# Fitting a minibinder to a SnoaL-like protein

The target is a SnoaL-like domain-containing protein from Nectriaceae.

Target sequence: MTSTSSHVNWTSSLDKYEKGFESIFIGEPATTQADLERLFTEDYTSIVDGKSIEFPESVEHIQHLRQVTTAIKVQVTHFLRQGNQLAERHFVTAEFSNKPPSKYEVFLFATVDESGRIERLVETLRQMDGLEEHKNLGSARA

Starting minibinder: SEEELMELALLMAAYSPSEAMIDAIAEFLRSLPPGLYEEFMRRLREMAERDPRIREALERYER

Here is the predicted structure of the unmutated complex.
């Protein structure tokens, strides 16, 4: 059933994108860089809430997030592709040991290469629920 | 749909307005049939009259 057309192009549909995006947050901290390199181009750039974030900083952030969370759920509610352009809105629920979960709403625009990896992204994120100390988890550093 | 796209674009521009966000949205809308970019900019300019964050971002974008 799923053996044909199971391509690496993770940004080609809502369902693939949702699973791919969720996979960013789930895994061993030590494999974070390799995991991100499969989804983003080698020299991709990102802007989060108006600030440029370099790839090593993104790796450090995701390593930290993977280390402190016990579960992540991603739900994409809007997903649009046109040519090499992508626009989407999703929600993240993050669970922690012995602390209440956090919920976030994310808006994101991106460009993708021919293989479906993200070259450039611009996002804004707001915390909908959770502890104040987790307010900036998307921008926290290791 | 075009209605859903416009709603998405306006929400994104309003939550944390920045030149980069407006640029990304505008680039996406320009790749579509004419009319959507112009409508987005029209509404964004209206919002900027009452929201200084949006006005600052829009001014930077239009420079």
């Amino acid at each position: 059933m799923t053996s044909t057309s199971s391509h690496v192009n993770w940004t080609s549909s809502l369902d693939k994108y949702e699973k791919g995006f969720e996979s960013i947050f789930i895994g061993e901290p030590a494999t974070t860089q390799a995991d991100l390199e499969r989804l983003f181009t080698e020299d991709y750039t990102s802007i989060v809430d108006g600030k440029s974030i370099e790839f090593p900083e993104s790796v450090e952030h995701i390593q930290h997030l993977r280390q402190v969370t016990t579960a992540i759920k991603v739900q994409v509610t809007h997903f649009l592709r046109q040519g090499n352009q992508l626009a989407e809105r999703h929600f993240v629920t993050a669970e922690f040991s012995n602390k209440p979960p956090s919920k976030y709403e994310v808006f994101l625009f991106a460009t993708v290469d021919e293989s479906g990896r993200i070259e450039r992204l611009v996002e804004t994120l707001r915390q909908m629920d959770g502890l104040e100390e987790h307010k900036n988890l998307g921008s926290a550093r290791a | 749909s075009e209605e859903e796209l416009m709603e998405l674009a306006l929400l994104m521009a309003a939550y944390s307005p920045s030149e980069a966000m407006i640029d990304a949205i505008a680039e996406f809308l320009r790749s579509l049939p004419p009319g959507l970019y112009e409508e987005f900019m029209r509404r964004l300019r209206e919002m900027a009259e009452r929201d200084p964050r949006i006005r600052e971002a829009l001014e930077r974008y239009e420079r």

All structures and binding effects here are model predictions, so experiments might tell a different story.

## The two helices and the target's strands

In simulations of the complex, a binder carrying p.Met12Leu and p.Met21Val is predicted to bind less favorably than the starting design, which remains the current lead. Met12, on the binder's first helix, originally lies against target Phe107, Leu108 and Phe109. Met21, on its second helix, meets target Phe109, Val122 and Thr124. Shorter, branched side chains may reach these strands less well, but the variant cannot be placed reliably.

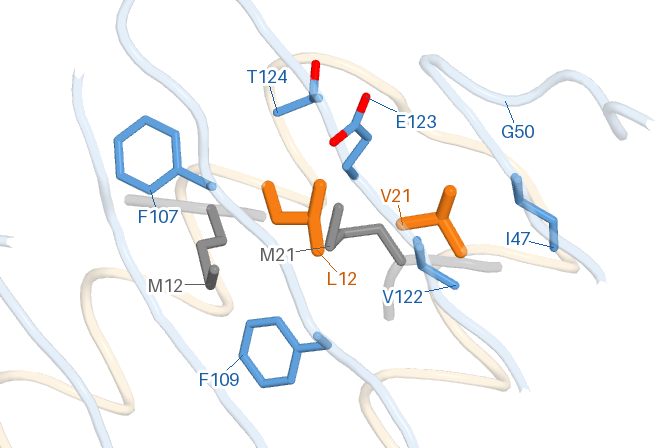
Binder mutations p.Met12Leu and p.Met21Val, with old side chains in gray, new ones in orange, and target residues including Phe107, Phe109 and Val122 in blue. In every panel, a dashed line is a polar contact in that particular model; only those that persist from model to model count as bonds in the text.

Owing to p.Leu5Gly, p.Leu8Gln and p.Phe28Leu, the modelled complex weakens sharply. In the current lead, binder Leu5 touches target Leu80, binder Leu8 sits among target His78, Ala87, Arg89 and Phe107, and binder Phe28 covers target Gln82, Gln85, Leu86 and Ala87. The new arrangement is uncertain. Each mutation gives up hydrophobic surface, a plausible cost that cannot be divided among them.

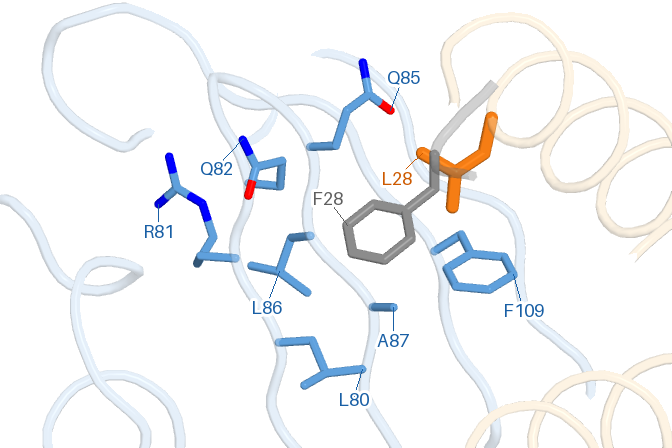
Binder p.Phe28Leu, overlaid on the earlier design's pose, near target Gln82, Gln85 and Ala87.

The binder is next altered by p.Ala26Gly, and its predicted grip loosens. Binder Ala26 has no lasting contact with the target and the variant has no dependable placement, so contacts do not explain the loss. Glycine's flexibility may make the second helix less stable.

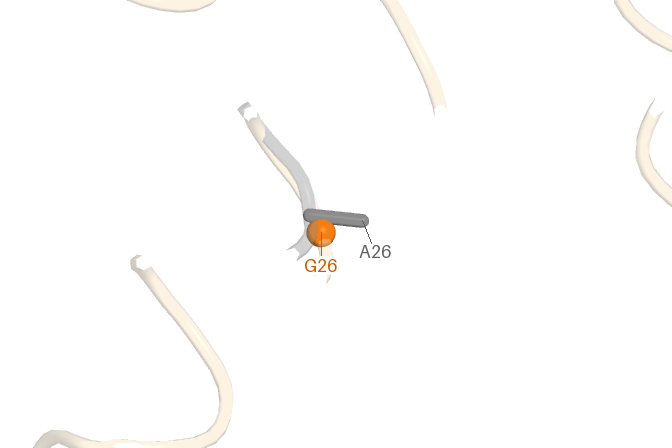
Binder p.Ala26Gly, with no target residue close enough to draw.

Relative to the current lead, p.Leu8Tyr with p.Met12Lys makes the computed interaction much weaker. Both original binder side chains rest on target Phe107. Their replacements bring a bulky ring and a positive charge to a largely nonpolar patch. Either could be disruptive, though the model leaves their positions unresolved.

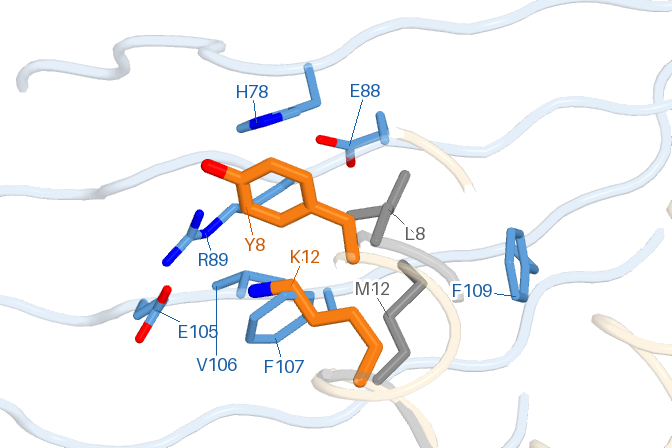
Binder p.Leu8Tyr and p.Met12Lys, overlaid on the earlier design's pose, near target Arg89, Phe107 and Phe109.

In simulations, the variant with p.Met12Leu, p.Tyr15Val and p.Glu27Trp is predicted to bind far less favorably than the current lead and finds no clear orientation. Beforehand, binder Tyr15 leans on target Phe107 and Arg126, while binder Glu27 forms a hydrogen bond with target Gln85 and a salt bridge with target Arg120. Valine lacks tyrosine's broad ring and tryptophan cannot form a salt bridge, so both may add to any cost of replacing the methionine.

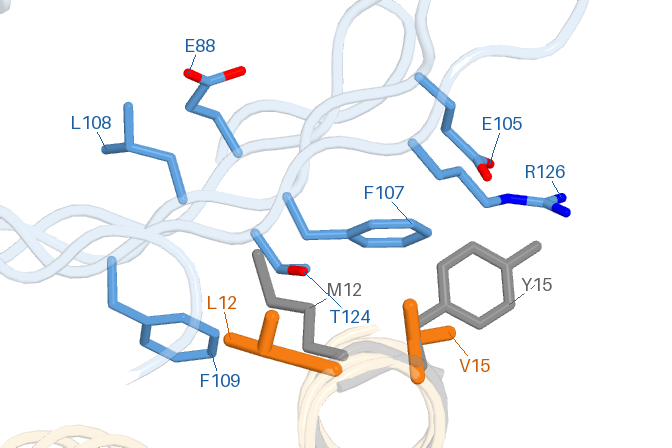
Binder p.Met12Leu and p.Tyr15Val beside target Phe107, Phe109 and Arg126.

With p.Met12Leu alone, the predicted complex weakens, and the binder's placement again becomes unreliable. This step isolates the binder methionine that lies along target Phe107, Leu108 and Phe109. Leucine is similarly sized and also hydrophobic, which suggests that shape matters: a flexible, unbranched chain may follow this surface better than a forked one.

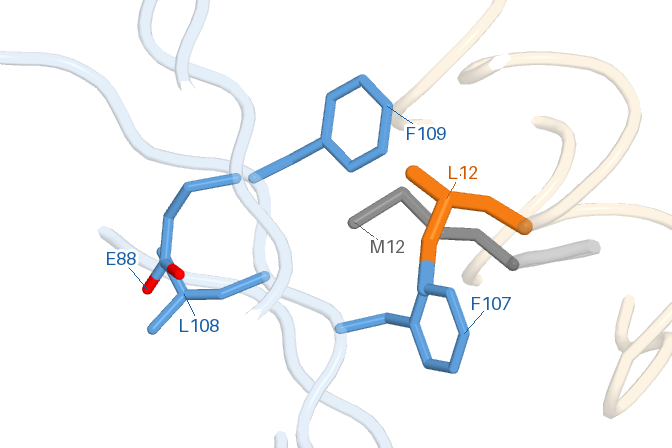
Binder p.Met12Leu with target Glu88, Phe107, Leu108 and Phe109.

## Around target Val122 and Thr124

The next step introduces p.Leu11Thr and p.Met21Gln. The binder's modelled grip tightens greatly, and this variant becomes the current lead. Binder Thr11 touches target Phe107 just as leucine does. Binder Gln21 gives up methionine's contact with target Phe109, stays against Val122 and forms a hydrogen bond with Thr124.

Nearby, binder Leu8 gains target Phe109, and binder Met12 trades target Leu108 for Val122 and Glu123. An amide is a natural partner for threonine and may explain the gain, but neither mutation is tested alone.

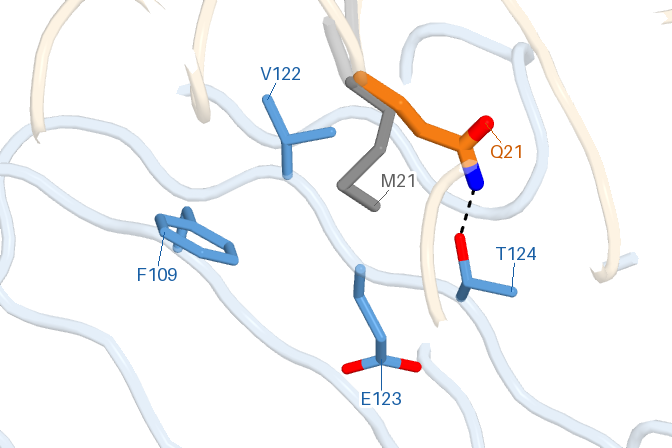
Binder p.Met21Gln with target Phe109, Val122, Glu123 and Thr124.

Relative to this new lead, p.Leu5Ile, p.Met12Leu and p.Ala26Ser make the predicted interaction much weaker, with no trustworthy binding geometry. In the lead, binder Leu5 only grazes the target and binder Ala26 makes no steady contact, whereas binder Met12 spans target Phe107, Phe109, Val122, Glu123 and Thr124. Losing methionine is a likely contributor, although isoleucine and serine also favor helices less than the residues they replace.

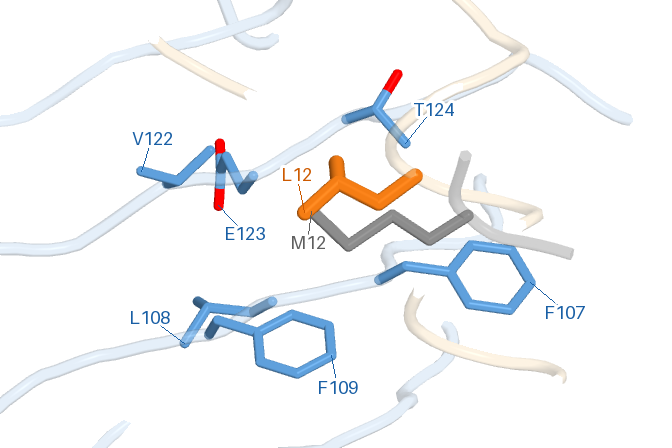
Binder p.Met12Leu among target Phe107, Phe109, Val122 and Thr124.

The variant combining p.Met12Val, p.Ala24Gln and p.Ile25Val is computed to bind far less favorably than the current lead. Binder Val12 falls short of target Glu123 and Thr124, while binder Val25 retains target Phe109. Binder Gln24 reaches beyond alanine's contact with target Val122, hydrogen bonding to the backbone of Phe109 and Arg120.

Meanwhile, binder Gln21 exchanges its hydrogen bond to target Thr124 for one to the backbone of target Gly50. The new bonds apparently fail to make up for what is disturbed.

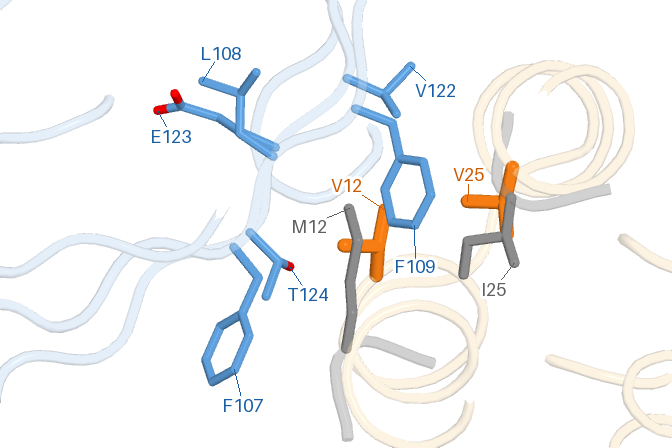
Binder p.Met12Val and p.Ile25Val near target Phe107, Phe109 and Val122.

Owing to p.Ala26Gly, now made in the updated lead, the computed complex weakens. Neither residue at binder position 26 holds a contact with the target, yet binder Leu8 loses target Phe109. Seeing this mutation cost something in two backgrounds supports an indirect effect, perhaps through a floppier helix.

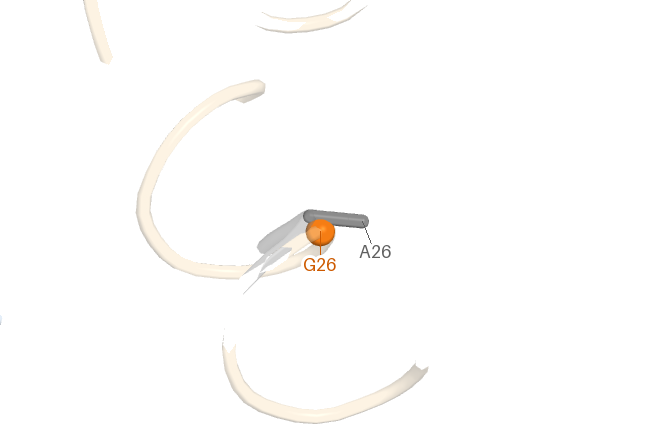
The site of binder p.Ala26Gly, with no target residue within drawing range.

The binder then receives p.Leu8Trp, p.Met12Leu and p.Tyr15Glu. Its expected grip loosens severely, and where it sits becomes unclear. In the current lead, binder Leu8 is surrounded by target residues including Ala87, Arg89, Phe107 and Phe109, so tryptophan may not fit. The variant also loses the binder's Met12 and the ring that meets target Thr124 and Arg126, leaving several possible causes.

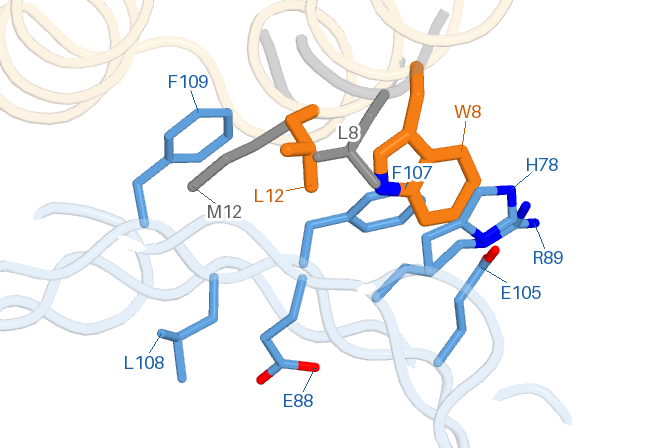
Binder p.Leu8Trp and p.Met12Leu, overlaid on the earlier design's pose, near target His78, Arg89, Phe107 and Phe109.

## The flanks and the aromatic patch

Compared with the current lead, p.Tyr15Asp and p.Ala20Phe make the modelled interaction far weaker. Aspartate puts a short, charged group where the binder's tyrosine rests on target Thr124 and Arg126. Phenylalanine adds bulk where the binder's alanine already touches target Ile47. Lost packing and crowding are both plausible, but there is no reliable structure to distinguish them.

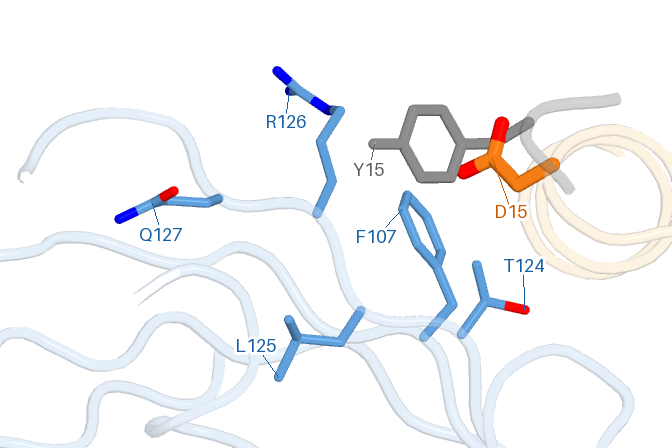
Binder p.Tyr15Asp beside target Phe107, Thr124 and Arg126.

In simulations, the p.Leu32Met variant is predicted to bind more favorably than the current lead and takes its place. This binder loop residue lies against target Gln82 both before and after. Methionine may settle against the glutamine more comfortably, though the unchanged contacts do not themselves explain the gain.

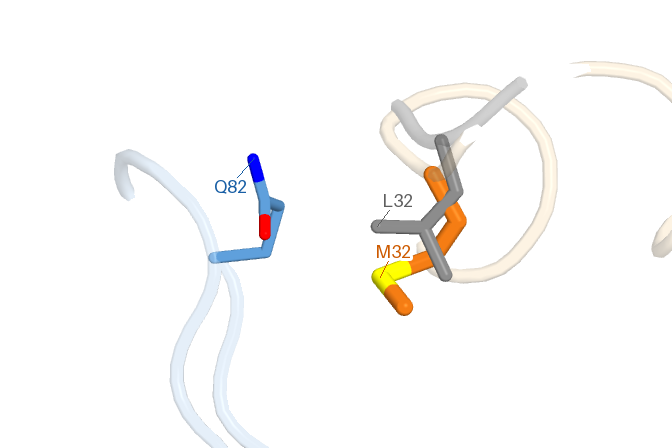
Binder p.Leu32Met next to target Gln82.

With p.Leu8Tyr and p.Met12Trp, the predicted complex weakens greatly. Binder Leu8 and Met12 share the aromatic patch formed by target Phe107 and Phe109. Adding rings might seem a good match, but the model finds no convincing fit for the variant. The space between helix and strands may suit slimmer side chains.

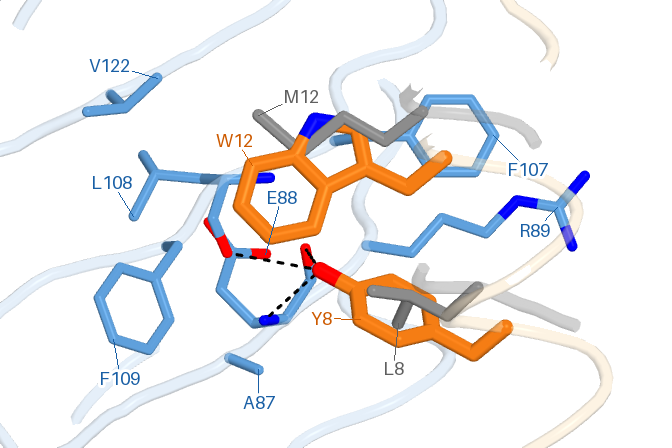
Binder p.Leu8Tyr and p.Met12Trp near target Arg89, Phe107, Phe109 and Val122.

The binder is altered by p.Leu5Ile, p.Asp23Glu and p.Met32Leu, and its computed grip becomes much looser. Binder Ile5 rests on target Leu80, which leucine only brushes, and binder position 23 still has no stable contact. Binder Leu32 keeps target Gln82, but binder Phe28 loses it, and binder Leu8 loses target Glu88. Undoing the earlier gain at position 32 probably accounts for part of the drop.

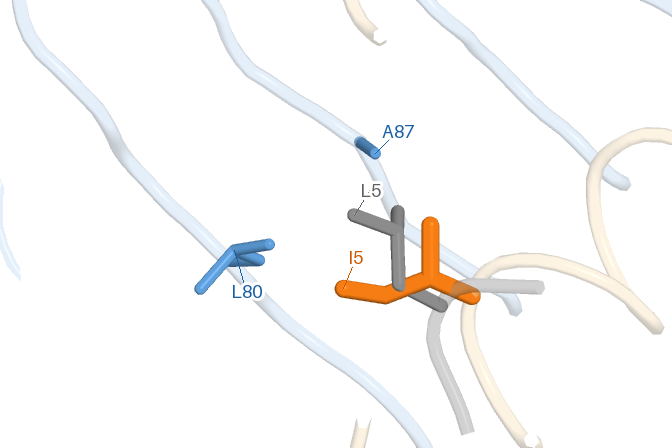
Binder p.Leu5Ile with target Leu80 and Ala87.

Relative to the current lead, p.Leu8Tyr alone makes the predicted interaction much weaker. The tyrosine forms hydrogen bonds to the backbone of target Glu88 and Leu108, but lacks leucine's contact with target Ala87. Binder Met12 also loses target Thr124. The larger residue seems to disturb the first helix's fit by more than its hydrogen bonds repay.

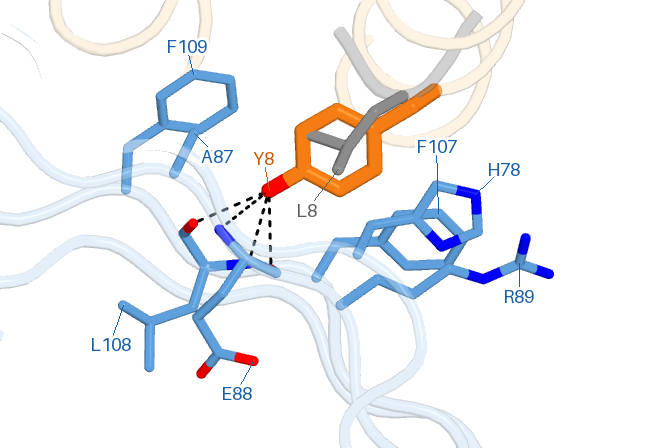
Binder p.Leu8Tyr among target Ala87, Glu88, Phe107 and Leu108.

## The second helix and target Arg120

In simulations, the variant with p.Ala20Gly, p.Asp23Glu and p.Ala24Leu is predicted to bind more favorably, and it becomes the current lead. Where binder Ala24 meets only target Val122, Leu24 also reaches target Arg120 and Leu121. Binder Gly20 just skims target Ile47 and Val122, and binder Glu23 has no steady partner.

Target Gln85 now hydrogen bonds to the backbone of binder Phe28 and loses touch with binder Glu27. Leucine filling spare room is an appealing explanation, but the credit belongs to the combination.

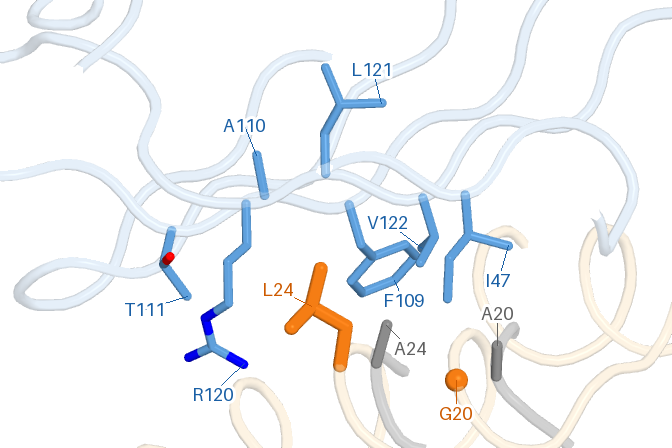
Binder p.Ala24Leu and p.Ala20Gly near target Ile47, Arg120, Leu121 and Val122.

## Where the first helix meets the loop

Owing to p.Tyr15Glu, the modelled complex weakens sharply and loses its well-defined arrangement. Binder Tyr15 lies against target Phe107, Thr124 and Arg126. Glutamate could in principle pair with that arginine, but the result suggests that the ring's broad surface matters more than an opposite charge. The earlier combinations with valine, glutamate or aspartate here agree.

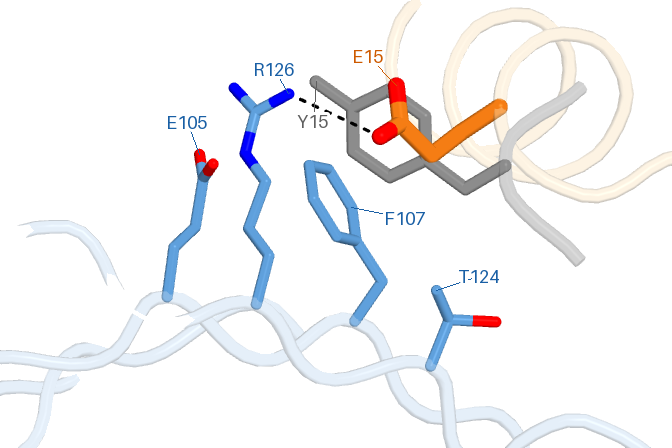
Binder p.Tyr15Glu with target Glu105, Phe107, Thr124 and Arg126.

The binder is changed by p.Ser16Arg, and its predicted grip loosens greatly. In the current lead, this binder loop serine touches target Asp49 and hydrogen bonds to target Thr124. Arginine offers a charge complementary to the aspartate but may be too long for the space. With the variant's placement uncertain, that remains an inference.

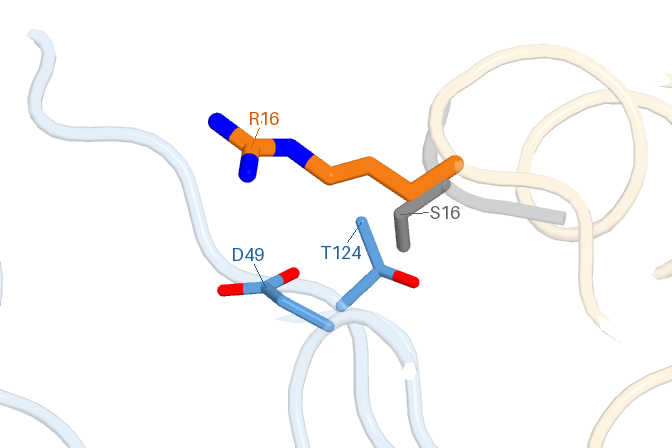
Binder p.Ser16Arg with target Asp49 and Thr124.

## What this target wants from a binder

The best design overall carries p.Leu11Thr, p.Ala20Gly, p.Met21Gln, p.Asp23Glu, p.Ala24Leu and p.Leu32Met. It is predicted to bind far more favorably than the starting design, and its interface is modelled with confidence.

Final sequence: SEEELMELALTMAAYSPSEGQIELIAEFLRSMPPGLYEEFMRRLREMAERDPRIREALERYER

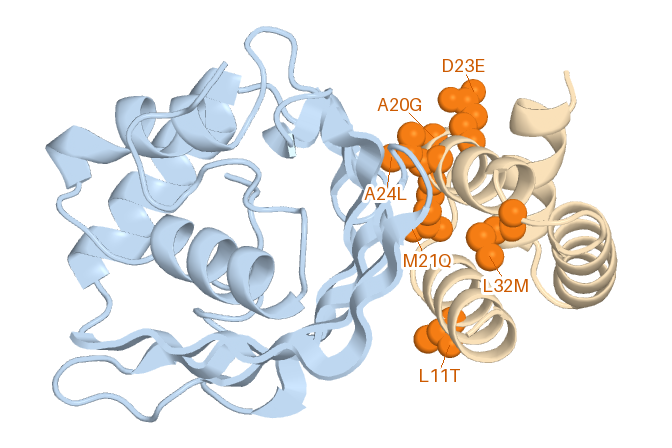
The whole final complex, with the target in pale blue, the binder in pale orange, and side chains that differ from the start as orange spheres.

The predictions favor a closely fitted hydrophobic surface over target Phe107 and Phe109. On the binder's first helix, that means leucine at position 8, flexible methionine at 12 and tyrosine's ring at 15, each supported by a single-mutation step. On its second helix, Ile25 meets target Phe109, Phe28 spreads across the strands around target Gln82 and Ala87, and Glu27 pairs with target Arg120, though none of these is tested alone.

Near target Thr124, the models favor neutral hydrogen-bonding side chains: a small serine at binder position 16 and glutamine at 21, the latter introduced together with Thr11. Toward the edges, they prefer methionine at binder position 32 and leucine at 24, the latter in company with Gly20 and Glu23.

The predictions argue against large rings at binder position 8, any of the tested replacements for Met12, an acid at 15, arginine at 16 and glycine at 26. On this surface, an added hydrogen bond or a complementary charge is not expected to rescue a side chain that fits poorly.